Mutating a minibinder against a PEP-utilising enzyme mobile domain

The target was the PEP-utilising enzyme mobile domain-containing protein from Candidatus Kuenenbacteria.

Target sequence: MMMGIQLIKNWNNSMAKKETDLKGITASPGIVEGKVLIIKNPAKPVEPKRGCIIVTTFTTPVIALALTEAAGIICEKGGLTCHAAIIAREFNIPCIVGVKNTLKRLKNNQTIILDANKGKIYEA

Starting minibinder sequence: PPLTPAERAAQQVRGRAMRRHLRELARLERLAETSPRARRAYYRLERVIDRMEERALERDRRRQ

Folding the sequences together gives this model.
Amino acid sequence: MMMGIQLIKNWNNSMAKKETDLKGITASPGIVEGKVLIIKNPAKPVEPKRGCIIVTTFTTPVIALALTEAAGIICEKGGLTCHAAIIAREFNIPCIVGVKNTLKRLKNNQTIILDANKGKIYEA
Amino acid sequence: PPLTPAERAAQQVRGRAMRRHLRELARLERLAETSPRARRAYYRLERVIDRMEERALERDRRRQ
Repeated sequence: MMMGIQLIKNWNNSMAKKETDLKGITASPGIVEGKVLIIKNPAKPVEPKRGCIIVTTFTTPVIALALTEAAGIICEKGGLTCHAAIIAREFNIPCIVGVKNTLKRLKNNQTIILDANKGKIYEA
Repeated sequence: PPLTPAERAAQQVRGRAMRRHLRELARLERLAETSPRARRAYYRLERVIDRMEERALERDRRRQ
């Protein structure tokens, strides 16, 4: 029954991430794991949190400072030319947009994997 | 399509500059409450950042 170390690692990798039903449009490619920072009101300043994955409806200049420390961005609204997409590409960080229901499905401080190459989100 | 090495290097330079400008904008915002000089500098920097975003959008169009 006991498989080798390689099989245990493969089983653990499969169980370590679980695909959600959240899908989006790739605005900036890449894969990153990090803690979610929920921004419910992008019109109010938010303290930066290094290495977080920002989850919000859309980005604005008001929260741009928080974006400087982000490792990734997920937006419910927007397309390839929206503010979040432009910023993410300039910062070379993963970003998906148009991800419906993200704010309801994800929790602040939740660890996720953002696979912006596939437009998908995994729970770690 | 993937960026060439030259394009990636330019992106990194622009990204560092934009991060630097955004951090300075936040500093000026705090000072602008009591300093008209800081308020004017804030609006000048905001326009610089707006132009950087416009250029980024234009670069995206050319790559399509």

All structures here, and the verdicts on binding drawn from them, were computed rather than measured.

The first variant carried E53R, and it was predicted to bind more loosely than the starting design, the incumbent at the outset. E53, on the binder's second helix, had hydrogen-bonded to target H83 and rested against target I87. With arginine there, the binder could not be placed reliably on the target. A long, positively charged side chain probably suited this partly nonpolar spot poorly, and E53 stayed.

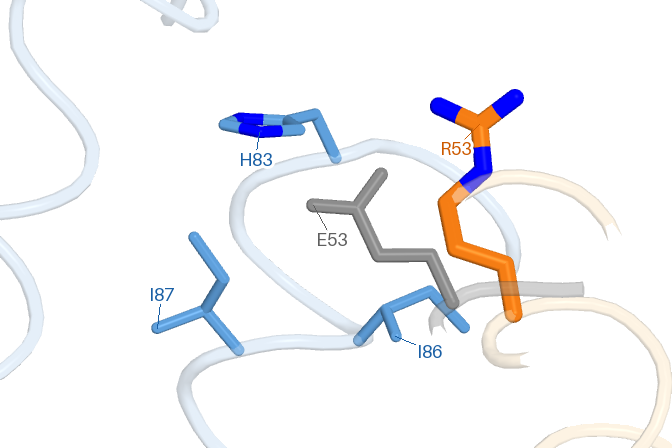
Binder mutation E53R beside target H83, I86 and I87, with the old side chain in gray, the new one in orange and target residues in blue. Each close-up shows one of several predicted models, with close polar atoms joined by dashes; the discussion ignores those that don't recur across predictions.

Relative to the incumbent, R14M made the design a poorer predicted binder. R14, on the binder's first helix, had formed a salt bridge with target E90, and the variant had no dependable bound structure. Methionine offered much of arginine's length without its charge, which suggested that the charge pairing mattered. The mutation was dropped.

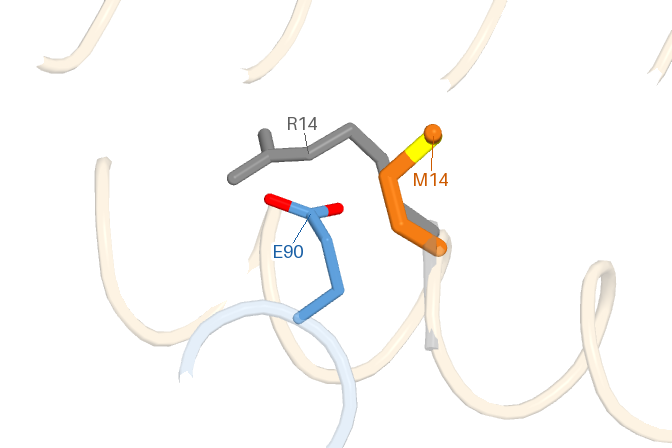
Binder mutation R14M near target E90, with the variant overlaid on the earlier design's pose.

For the binder carrying R19V, the modelled association was disfavored relative to the incumbent. R19, on the first binder helix, had lain against target T68 and F91 and donated a hydrogen bond to the backbone of T68. The variant's position on the target was uncertain, but a short valine could not supply that bond and probably lacked the reach for the packing. The starting design remained the incumbent.

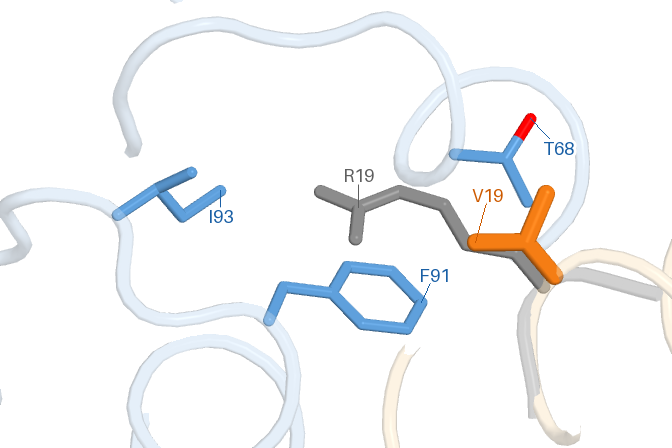
Binder mutation R19V near target T68, F91 and I93, with the variant overlaid on the earlier design's pose.

Next came L22F, and the resulting binder was predicted to be far tighter than the incumbent. L22, on the first binder helix, had touched target A64 and T68. Phenylalanine kept those contacts and also reached target I87 and F91. Its larger, flat ring apparently filled a mostly hydrophobic patch between two target helices that leucine had only partly covered. This variant became the incumbent.

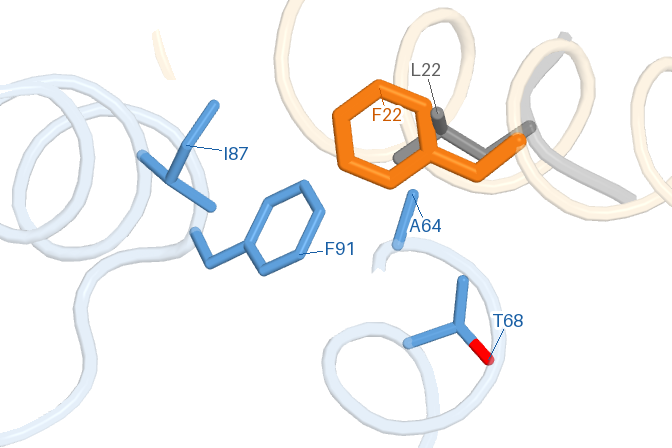
Binder mutation L22F among target A64, T68, I87 and F91.

Compared with the new incumbent, A26L gave a far poorer computed binder. A26, one helical turn beyond binder F22, had sat against target L65, and no convincing complex emerged with leucine in its place. Although leucine was a chemical match for that hydrophobic neighbor, there may have been room for little more than a methyl group. Alanine was retained.

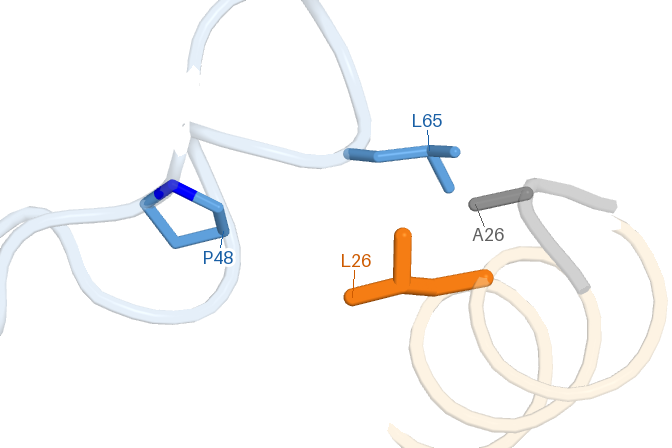
Binder mutation A26L with target P48 and L65.

With R14A, predicted association was strongly disfavored relative to the incumbent. Alanine removed the group on the first binder helix that had paired with target E90, and the binding mode became uncertain. Since a long neutral side chain and a short one had both lost ground here, the missing positive charge was the likeliest common cause. The binder kept R14.

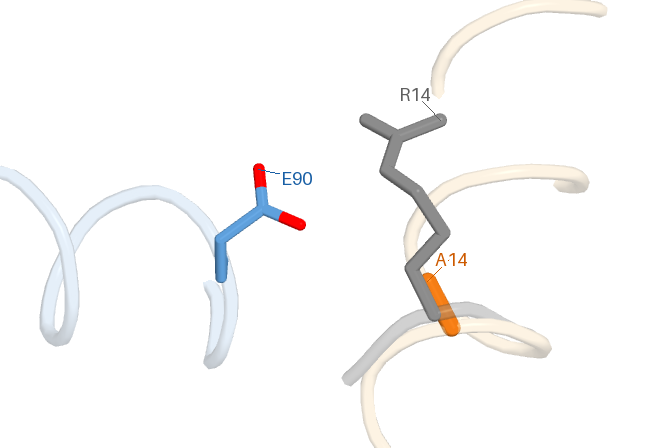
Binder mutation R14A near target E90, with the variant superimposed on the earlier design's pose.

The following variant carried E53A, and it was expected to bind more loosely than the incumbent. Binder position 53 gave up its hydrogen bond to target H83 and its contact with I87, meeting target I86 instead. Elsewhere, binder R14, F22 and L25 gained packing against target E90, L67 and P61, respectively, while binder D60 lost its packing against target R89. The new contacts evidently did not make up for the losses, perhaps because alanine left this site underfilled. The incumbent stood.

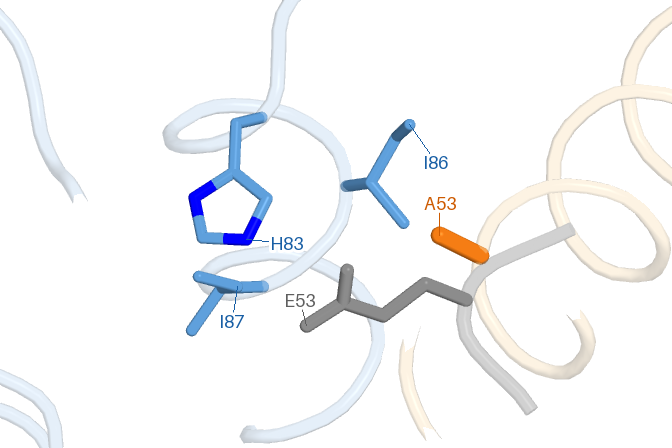
Binder mutation E53A beside target H83, I86 and I87.

Relative to the incumbent, R19T made the design a much poorer predicted binder. In the incumbent, binder R19 had packed against target T68 and F91 and hydrogen-bonded to the backbone of each. The threonine variant yielded no trustworthy placement and was discarded. Threonine could donate a hydrogen bond, but like valine it was short, branched near the backbone and less suited to a helix, so polarity alone seemed unable to replace arginine.

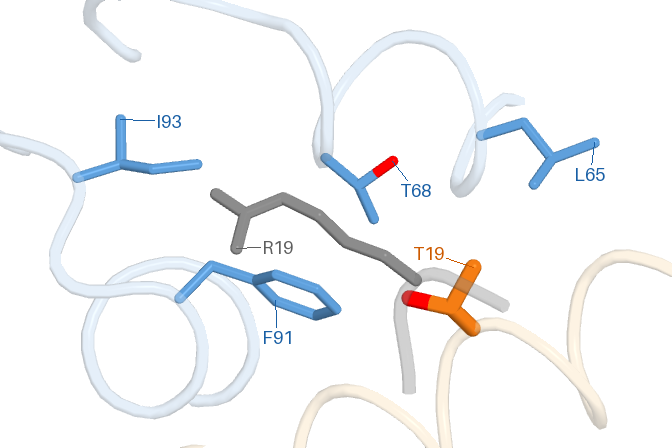
Binder mutation R19T with target L65, T68, F91 and I93.

For the binder carrying F22W, computed association was heavily disfavored relative to the incumbent. Binder F22 had fitted among target A64, T68, I87 and F91, whereas tryptophan left the complex poorly defined. The gain from leucine to phenylalanine thus did not extend to a still larger side chain, presumably because the fused rings were too big or differently shaped. F22 was kept.

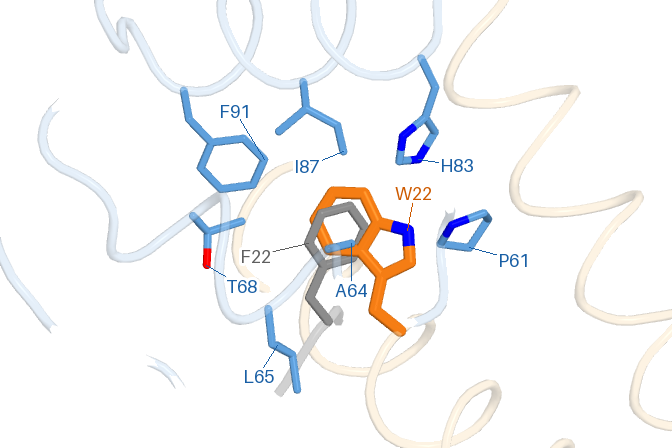
Binder mutation F22W among target P61, A64, L65, T68, H83, I87 and F91.

R59N was then evaluated, and the resulting binder was predicted to be looser than the incumbent. R59, on the second binder helix, had formed a salt bridge with target E90. The shorter, neutral asparagine made no lasting contact with the target, and binder E53 also lost its packing against target I87. Target E90 seemed to be best served by an arginine from each binder helix, and the mutation was not adopted.

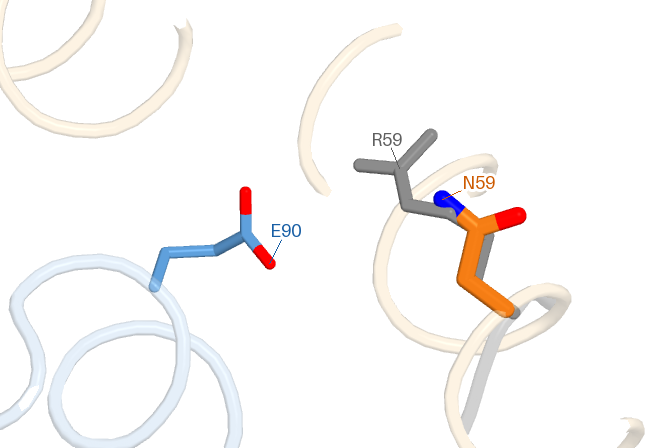
Binder mutation R59N near target E90.

Compared with the incumbent, E53L made the design a better predicted binder. The glutamate's hydrogen bond to target H83 and its packing against I87 gave way to a leucine that only grazed target H83, I86 and I87, so the contacts did not explain the gain. Possibly leucine avoided the cost of partly burying a charge, as glutamate or arginine would have to, while covering more nonpolar surface than alanine. The incumbent became L22F/E53L.

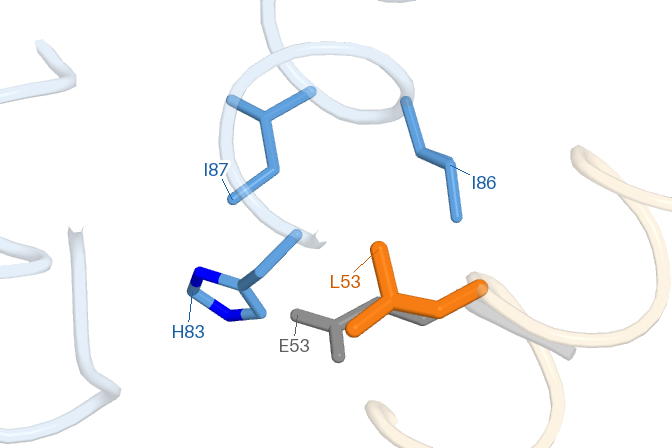
Binder mutation E53L beside target H83, I86 and I87.

For the binder carrying M18L, modelled association was on par with the incumbent. M18, on the first binder helix, had leaned on target E90 and F91, while leucine touched only F91. Hydrophobic contact with that aromatic ring may have been the useful part, and either side chain could provide it. With no clear gain, methionine stayed.

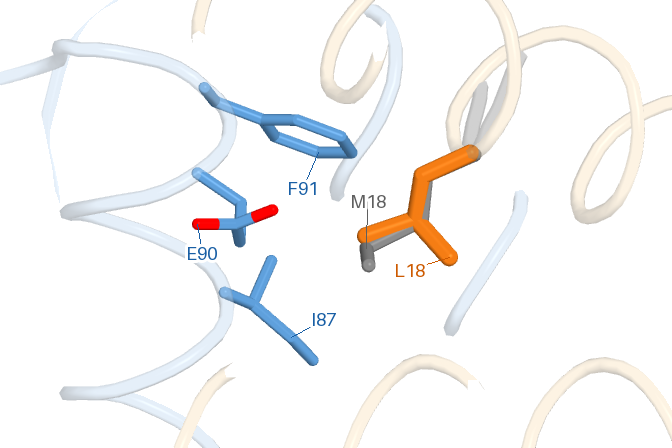
Binder mutation M18L with target I87, E90 and F91.

The next mutation was E54A, and the variant was predicted to bind about as tightly as the incumbent. Neither glutamate nor alanine at this position on the second binder helix engaged the target consistently. Successive residues in a helix point in different directions, which probably explained why position 54 tolerated a change that position 53 had not. The incumbent was unchanged.

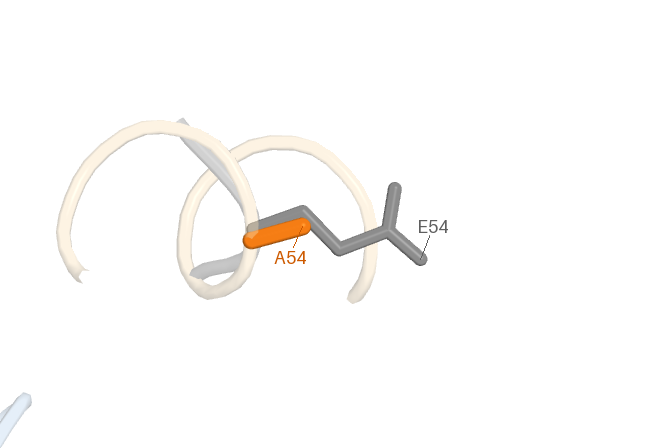
Binder mutation E54A, with no target residue near enough to be drawn.

Relative to the incumbent, R23H gave a poorer computed binder. R23, on the first binder helix, had lain along target L65 and T68 and formed a salt bridge with target E69. Histidine preserved the packing and added a hydrogen bond to T68, but lost the salt bridge. The bond from this shorter, mostly neutral side chain was apparently worth less than the charge pair, and arginine was retained.

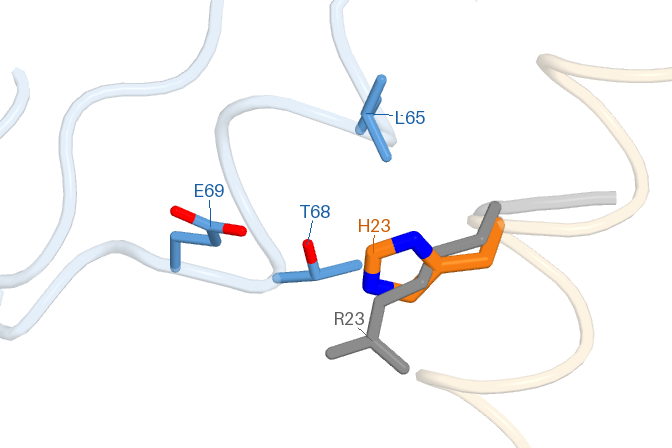
Binder mutation R23H beside target L65, T68 and E69.

With F22V, predicted association was strongly disfavored relative to the incumbent. Valine at binder position 22 still touched target A64 and T68 but no longer reached I87 or F91. Binder R19 gained a hydrogen bond to the backbone of target F91 and binder L53 settled against target I87, while binder R23 lost contact with target T68. Valine fell short of the same residues as the original leucine, supporting the inference that spanning the whole patch was what counted. F22 remained.

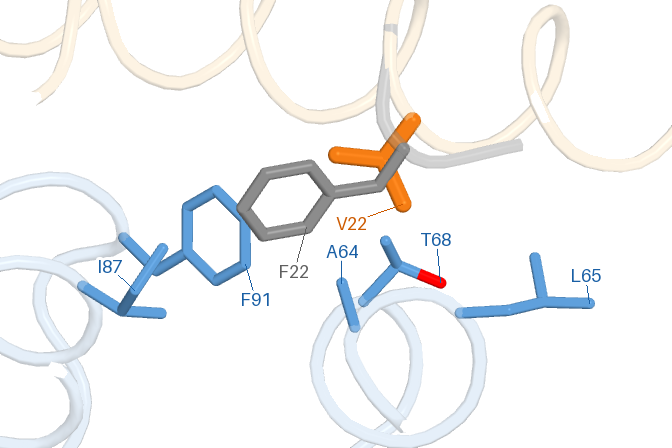
Binder mutation F22V among target A64, L65, T68, I87 and F91.

Another variant carried R19W, and it was expected to bind far more loosely than the incumbent. Binder R19 had supplied packing against target T68 and F91 and a hydrogen bond to the T68 backbone, and with tryptophan no reliable bound arrangement was found. Bulk did not succeed where valine and threonine had failed, which suggested a need for a long, flexible side chain with a donor at its tip. The variant was set aside.

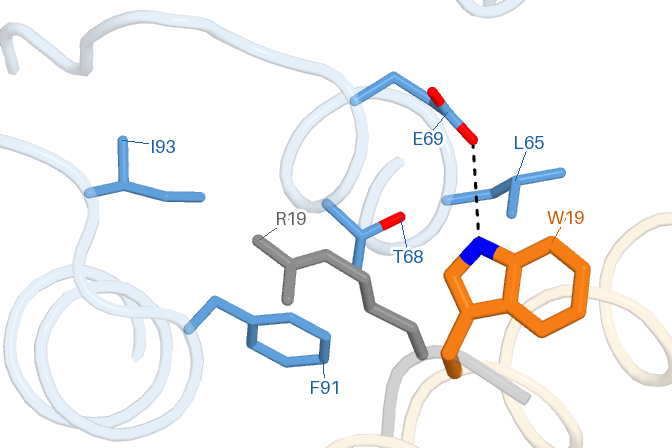
Binder mutation R19W with target L65, T68, E69, F91 and I93.

Relative to the L22F/E53L incumbent, R59N made the design a poorer predicted binder. As before, the salt bridge from the second binder helix to target E90 disappeared, and asparagine found no regular partner. Seeing the loss with either glutamate or leucine at binder position 53 pointed to the salt bridge itself as the cause. R59 was kept.

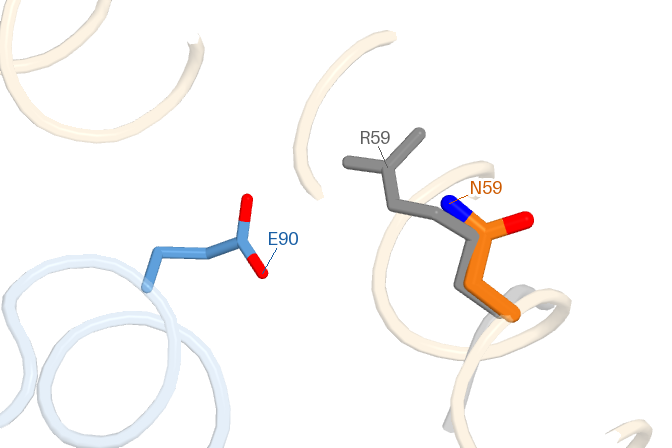
Binder mutation R59N beside target E90.

The best design overall was L22F/E53L. It was predicted to bind far better than the starting design, and its interface was modelled with confidence.

Final minibinder sequence: PPLTPAERAAQQVRGRAMRRHFRELARLERLAETSPRARRAYYRLERVIDRMLERALERDRRRQ

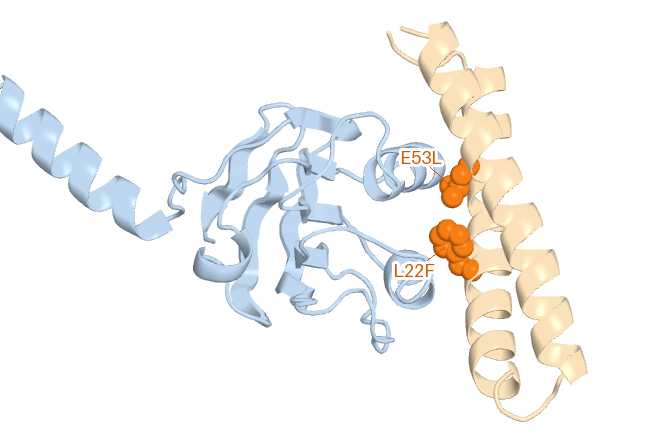
The whole final complex, with the target in pale blue, the binder in pale orange and the side chains changed by L22F/E53L as orange spheres.

Above all, the predictions favored phenylalanine at binder position 22, spanning target A64, T68, I87 and F91. Leucine, valine and tryptophan all did far worse, so fit appeared to matter more than hydrophobicity alone. Nearby, they favored a small alanine over leucine at binder position 26, against target L65, and accepted methionine or leucine at binder position 18, against target F91. At binder position 53, near target H83, I86 and I87, leucine was preferred to glutamate, which in turn was preferred to alanine or arginine.

Around this nonpolar center, the predictions favored arginines on the binder: R14 and R59 paired with target E90, R23 paired with target E69, and R19 lay along target T68 and F91 while bonding to the T68 backbone. The final interface also included binder R8 and Q11 at target N92, binder Q11 and D60 at target R89, binder A56 at target E90 and binder L57 at target T81 and I86, although no variant probed those positions. The changes to avoid, as far as the predictions went, were removing the positive charges facing target E69 and E90, replacing binder R19 with a short or a bulky aromatic side chain, and underfilling or crowding the hydrophobic patch.